The target is a SIMPL domain-containing protein from Propionibacteriales.

Target sequence: MSSPIVTVRGEAQLEGPPDLASFSFTVHRRGSSAEDVQAALAEASGQVRGVLSGFDTAIERSSSSGLHVAPDYGPRDGSRVRGYRGTFSTEVVVHDFSALSALVFALEPIPDTQGDGPWWSLRPDNPMFRRARLEAIGDARRRADDYAEAFGAAVNDLVEVSDLEGGFAGPRGRAMAAERFAMSSGPEQPIFEFEPALQTVSGQVTVRFSISAADLTRPPAP

Starting minibinder sequence: SKEEKIEKLLKFMAFNYEIFKKYKEEMEKNGGRPKKRHAFGLSLAQWEAAFEKAMEYNKRKIEELL

Structure prediction before any mutation:
Amino acid sequence: MSSPIVTVRGEAQLEGPPDLASFSFTVHRRGSSAEDVQAALAEASGQVRGVLSGFDTAIERSSSSGLHVAPDYGPRDGSRVRGYRGTFSTEVVVHDFSALSALVFALEPIPDTQGDGPWWSLRPDNPMFRRARLEAIGDARRRADDYAEAFGAAVNDLVEVSDLEGGFAGPRGRAMAAERFAMSSGPEQPIFEFEPALQTVSGQVTVRFSISAADLTRPPAP
Amino acid sequence: SKEEKIEKLLKFMAFNYEIFKKYKEEMEKNGGRPKKRHAFGLSLAQWEAAFEKAMEYNKRKIEELL
């Protein structure tokens, strides 16, 4: 003899401010020899590190690629080396958003560069992840109560909780498209500020409950 | 130490001011735009506004240490 089972999927979605802003900064150099390009990249790398060192308290972390130098062939099928080109990139993760305009100021004068971002994100320990999980559990219980009530029954026991789905999103709540920085200007003077994007955290859980015997002679509540 | 952190910030403010003077001069020679591609593509006015934010940021960090 077995009790009826209700299997439900509880869901929750929260929104909140980001913890982190990330951007990447790519340097390009060209020259007639690989040695000259590598030297120019090393110099630019020093400039970037010099700028970032002024923001120790604002930067959560940073990392750079290695220096990459390759031949630059002519427009034909590459039978001639026309010169060399090189790149390196630095990824910067900022927790103090008031530093972003200052970072842009100090990095902008470095020539032949590309900036991507910012991307807004959450730290892994952001309390929204726990809140979303708990709200998803609450949603599952409310759904189970609704089903039980519709059949003249009540939820008895917790049977199983499953957290194995890929229902939890990572800390990034927006599409990962790279975009250029945008600014707004007022009539009296230009404004250069960033607007942090709201982050979304979702929670999902599958829960099984046993319920009491159904009463199919009773109409469901309104 | 506090004193070492404040000295570092003051040196960085001086560095930012030299960047401001040098790059502003270069942009003014080129009609208010850089000759080469720069990551953020700021106009002279936008970049000057960013300089003011940079100075305020550094000043605030020093004040927090005092």

Every structure and binding outcome described here came from computational prediction, not measurement.

The first step was F12→Q, in the binder's first helix, and predicted affinity improved. F12 had rested against target G54 and F55, which the glutamine only grazed. This edge of the interface apparently did not need an aromatic ring, though the contacts did not explain the gain. F12→Q was carried forward.

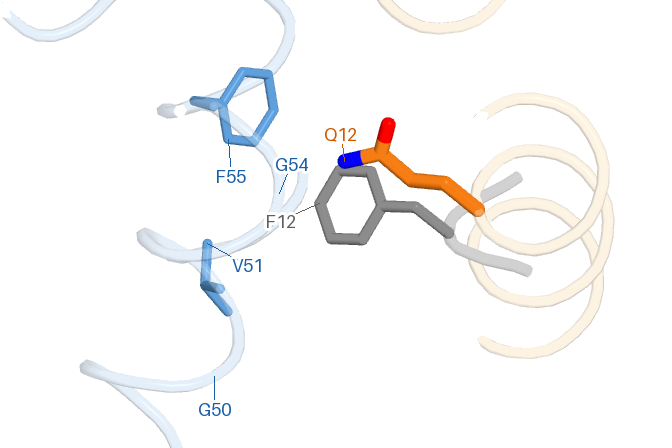
F12→Q near target G54 and F55, with the old side chain in gray, the new one in orange and target residues in blue. Only one of the repeated predictions is pictured each time, with dashes for its possible hydrogen bonds; a bond that most other predictions lack is treated as absent in the text.

Following Y23→R, also in the first helix, predicted binding was essentially unaltered. The tyrosine had lain against target E108 and P109, whereas arginine hardly reached them. Binder K36 also lost its packing against target P111 and D112, at no evident net cost. Y23 stayed.

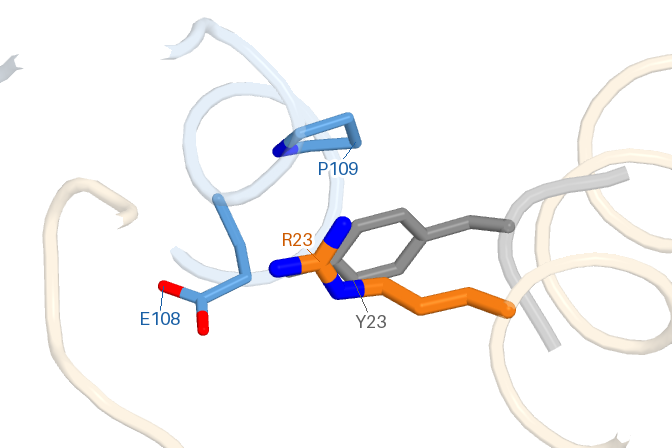
Y23→R beside target E108 and P109.

For the F40→M/Y57→Q variant, computed affinity declined sharply. F40, in the loop between the binder's helices, had nestled among hydrophobic target residues including F25 and V104; methionine kept V104 but lost F25. In the second helix, Y57 had covered target F55, S98, A99 and A102, while glutamine reached only S98. Losing either ring could have been responsible, and both were retained.

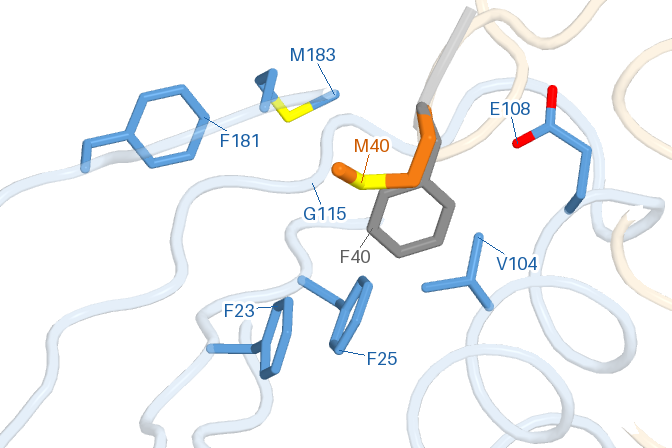
F40→M among target F25, V104, E108 and G115.

After Q12→D/A39→R, predicted affinity decreased relative to the best design so far. D12 made no lasting target contact. In the loop, A39 had fitted against target F25, T113 and Q114. Arginine added a salt bridge to target E108 and new hydrogen bonds, but the binder shifted and its Y23 left target P109. The long side chain may have disturbed a close fit, although the aspartate could also have contributed. Neither change was kept.

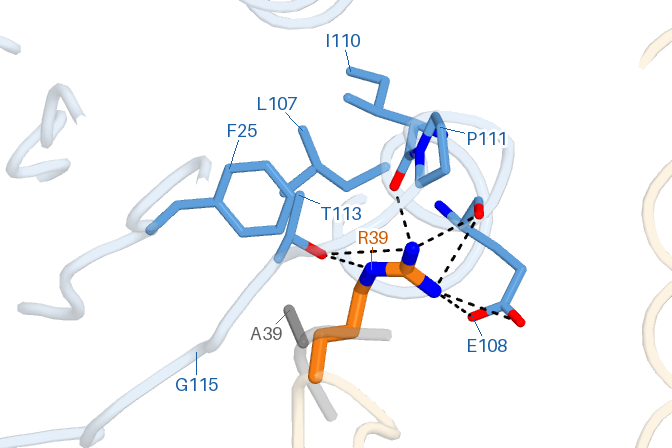
A39→R with target F25, E108, I110 and T113.

Following R37→H/R60→L, modelled binding was about the same. Loop residue 37 hydrogen-bonded to target D112 and T113 through its backbone, which histidine did too. In the second helix, leucine gave up the hydrogen bond from R60 to target S98, suggesting that this bond mattered little. The pair was not adopted.

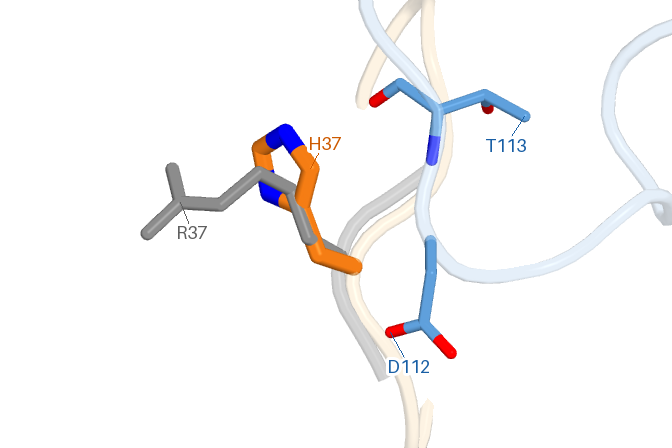
R37→H alongside target D112 and T113.

For the A54→P variant, predicted affinity fell steeply. Proline still sat against target A102 and F105, as alanine had, but it lacks the amide hydrogen that a helix needs. It probably distorted the second helix, consistent with nearby binder Y57 losing touch with target S98. A54 remained.

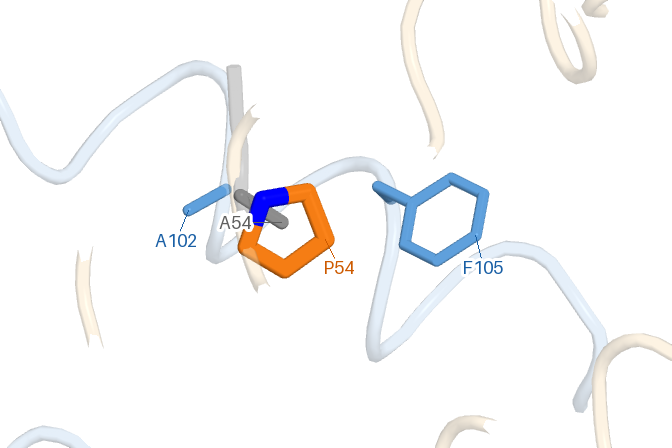
A54→P facing target A102 and F105.

With H38→F in the loop, computed affinity decreased. Histidine had hydrogen-bonded to the backbone of target E108 and I110 while lying against P109 and P111. Phenylalanine, whose ring has no polar atoms, touched only E108, and neighboring binder R37 lost its backbone bonds to target D112 and T113. The histidine therefore seemed to help hold the loop in place, and it was retained.

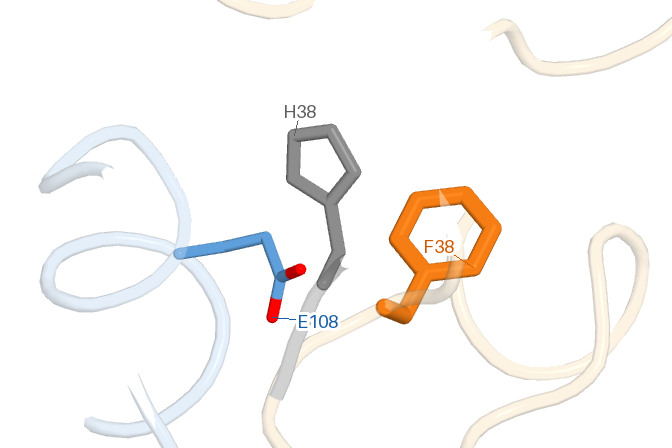
H38→F near target E108, with the old binder laid onto the new pose.

Following K36→V, predicted binding was largely unchanged. Valine preserved this loop residue's packing against target P111 and D112 but could not form the lysine's salt bridge to D112. That charge pair appeared dispensable, as solvent-exposed ones often are. Valine was not adopted.

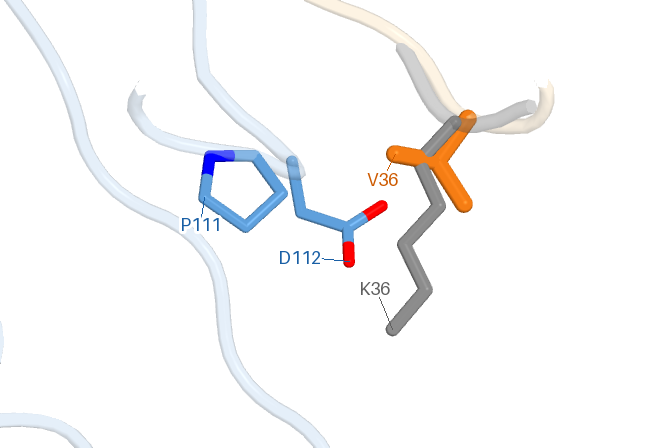
K36→V next to target P111 and D112.

For the I19→L/W47→F variant, predicted affinity improved. In the first helix, I19 had touched target P109, and leucine reached F105 as well. In the second, phenylalanine gave up the tryptophan's hydrogen bond to the backbone of target F105, but lay against P109 in addition to F105 and E108. Better nonpolar coverage of this patch may have outweighed the lost bond, though neither change was tested alone. Both joined F12→Q in the best design so far.

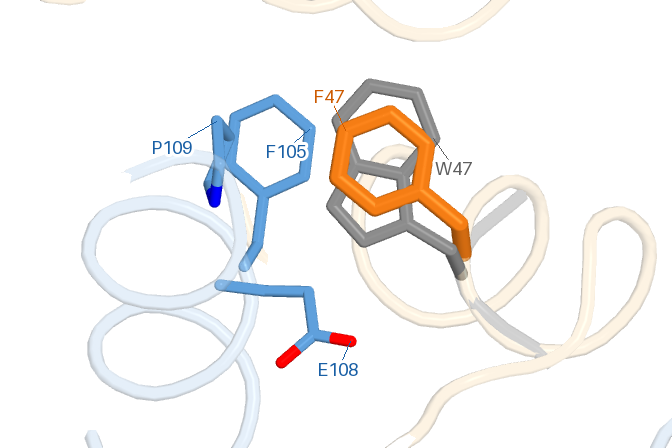
W47→F against target F105, E108 and P109.

After Y23→R/R37→G, computed affinity dropped far below that of the best design so far. R23 traded the tyrosine's packing for a salt bridge with target E108. G37 kept the backbone bonds to target D112 and T113, but binder K36 came away from target P111 and D112. Glycine may have made the loop too flexible, or Y23→R may have been less tolerable alongside L19 and F47. Both changes were discarded.

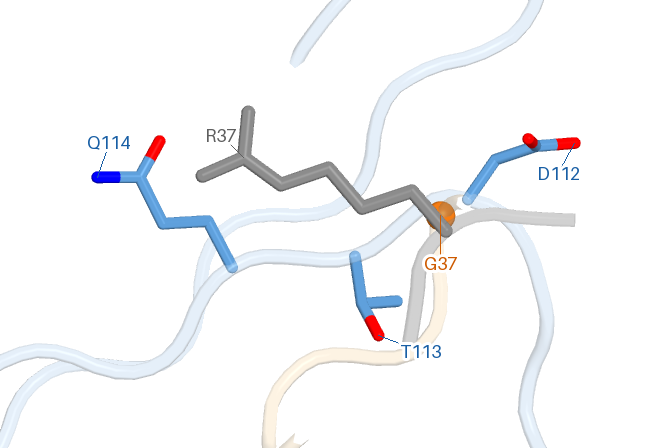
R37→G beside target D112, T113 and Q114.

Following F40→V/A49→Y, predicted binding was greatly reduced. The short valine touched target V104 and F192 but not F25, and binder A39 lost a backbone bond to target T113. In the second helix, tyrosine settled against target F192, which A49 had only brushed. An underfilled pocket at position 40 was a plausible cause, though the tyrosine's effect could not be separated. Neither was kept.

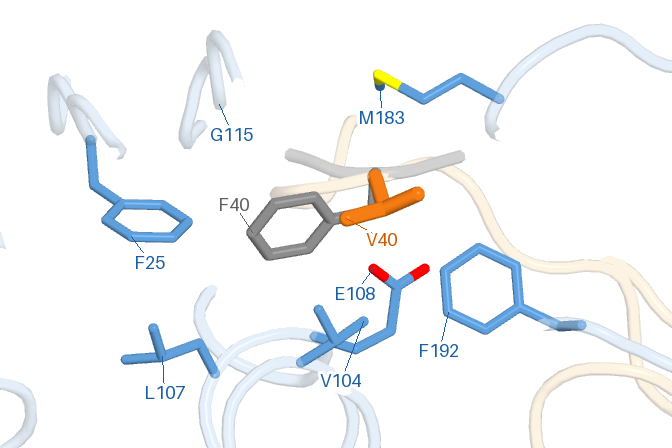
F40→V among target F25, V104, E108 and F192.

For the E7→A/Y23→R variant, modelled affinity declined heavily. Position 7, in the first helix, had no stable target contact with either residue. R23 scarcely met target E108 and P109, and binder K36 again lost its contacts. Similar losses had been harmless with Y23→R alone, so the contacts did not explain this result. Removing E7 may have mattered, or the tyrosine may have become more important alongside L19 and F47. The pair was dropped.

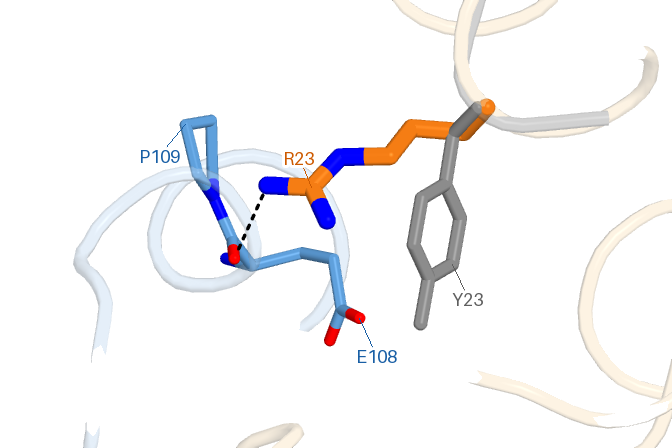
Y23→R near target E108 and P109, with the old binder laid onto the new pose.

With F40→L/F51→L, predicted affinity decreased greatly. L51, in the second helix, still touched target F105. L40 kept target V104 but, like methionine and valine, missed F25, and binder H38 and A39 lost hydrogen bonds to target I110 and T113. This suggested that the ring at position 40 also helped seat the loop, although F51→L may have added to the loss. Both phenylalanines stayed.

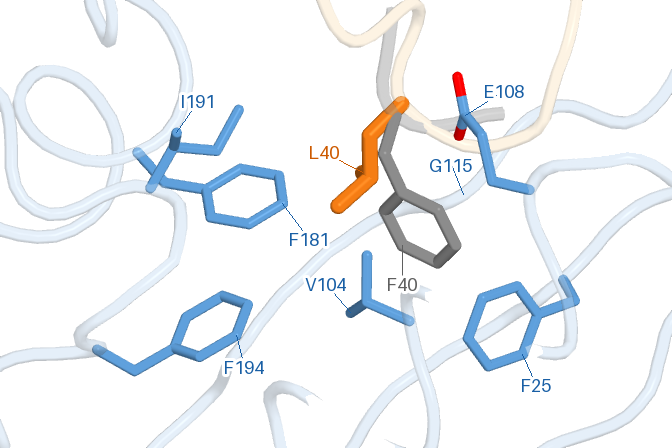
F40→L with target F25, V104, E108 and G115.

Following F40→Y/L42→N, predicted binding was severely reduced. The variant could not be placed reliably on the target, so its contacts were unknown. Both original loop residues had pressed against target V104 and E108, with F40 also reaching F25 and L42 reaching F192. Adding a hydroxyl and an amide to this largely nonpolar region may have been costly. Neither change was carried forward.

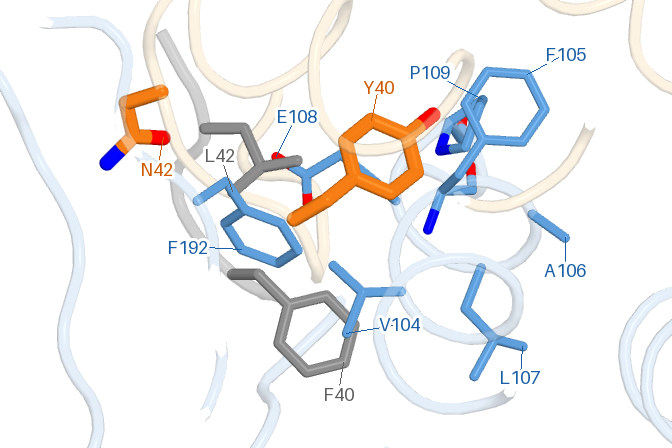
F40→Y/L42→N near target V104, E108 and F192, with the variant laid onto the earlier design's pose.

For the L42→V/R60→H variant, computed affinity declined. Valine kept the backbone bond to target E108 and the contact with F192, but no longer reached V104. H60 lost the bond to target S98. Because that bond had seemed expendable earlier, the shorter side chain at 42 was the likelier cause. L42 and R60 remained.

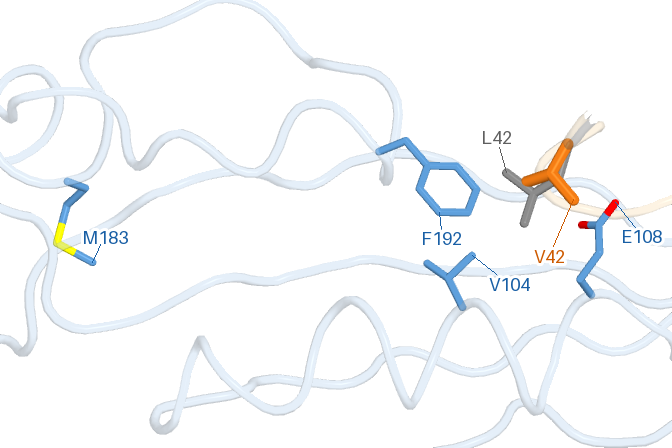
L42→V among target V104, E108 and F192.

After F20→L/F40→L, predicted affinity was far lower than for the best design so far. In the first helix, F20 had rested on target F105, which leucine only skimmed. L40 again missed target F25, and binder H38 again lost its bond to target I110. Either change could have weakened the interface, and neither was kept.

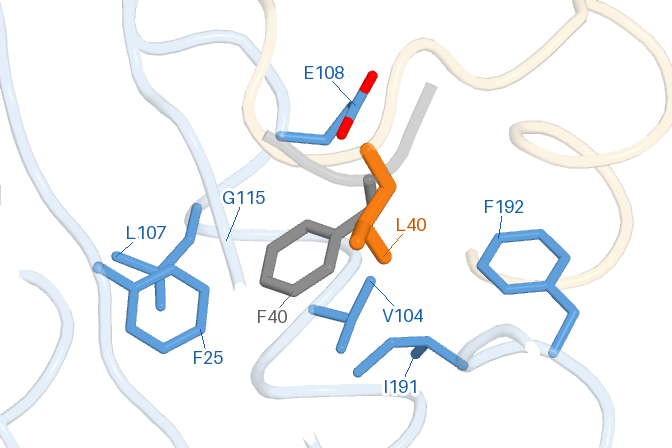
F40→L among target F25, V104, L107 and E108.

The best design overall carried F12→Q/I19→L/W47→F. It was predicted to bind better than the starting design, with a confidently modelled interface.

Final sequence: SKEEKIEKLLKQMAFNYELFKKYKEEMEKNGGRPKKRHAFGLSLAQFEAAFEKAMEYNKRKIEELL

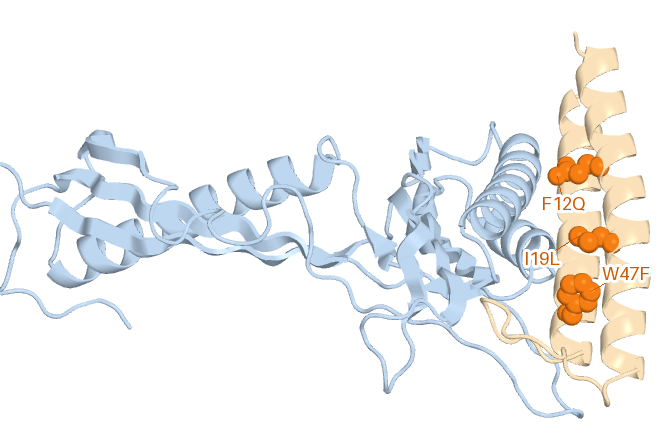
The whole final complex, with the target in pale blue, the binder in pale orange and the side chains that differ from the start as orange spheres.

For this target, the predictions favored nonpolar coverage of its F105 and P109, supplied by binder L19, F20, Y23, F47 and F51. They also favored a helix-friendly alanine at binder position 54, with Y57 spread over target F55 and A102. At binder position 12, glutamine was preferred to phenylalanine.

In the binder's loop, the predictions favored a hydrogen-bonding histidine at 38, a small residue at 39, phenylalanine at 40 to reach target F25, and leucine at 42 to reach target V104. Backbone hydrogen bonds tied this loop to target E108, D112, T113 and G115. Every variant that replaced F40 fared far worse, although each carried a second change, and most of the other preferences likewise rested on paired changes.

The predictions argued against proline within the second helix, a nonpolar ring at 38, and smaller or more polar residues at 40 and 42, with weaker evidence against glycine at 37. Charge pairs offered little: the salt bridge from binder K36 was expendable, and both variants that gained one to target E108 were predicted to bind less well.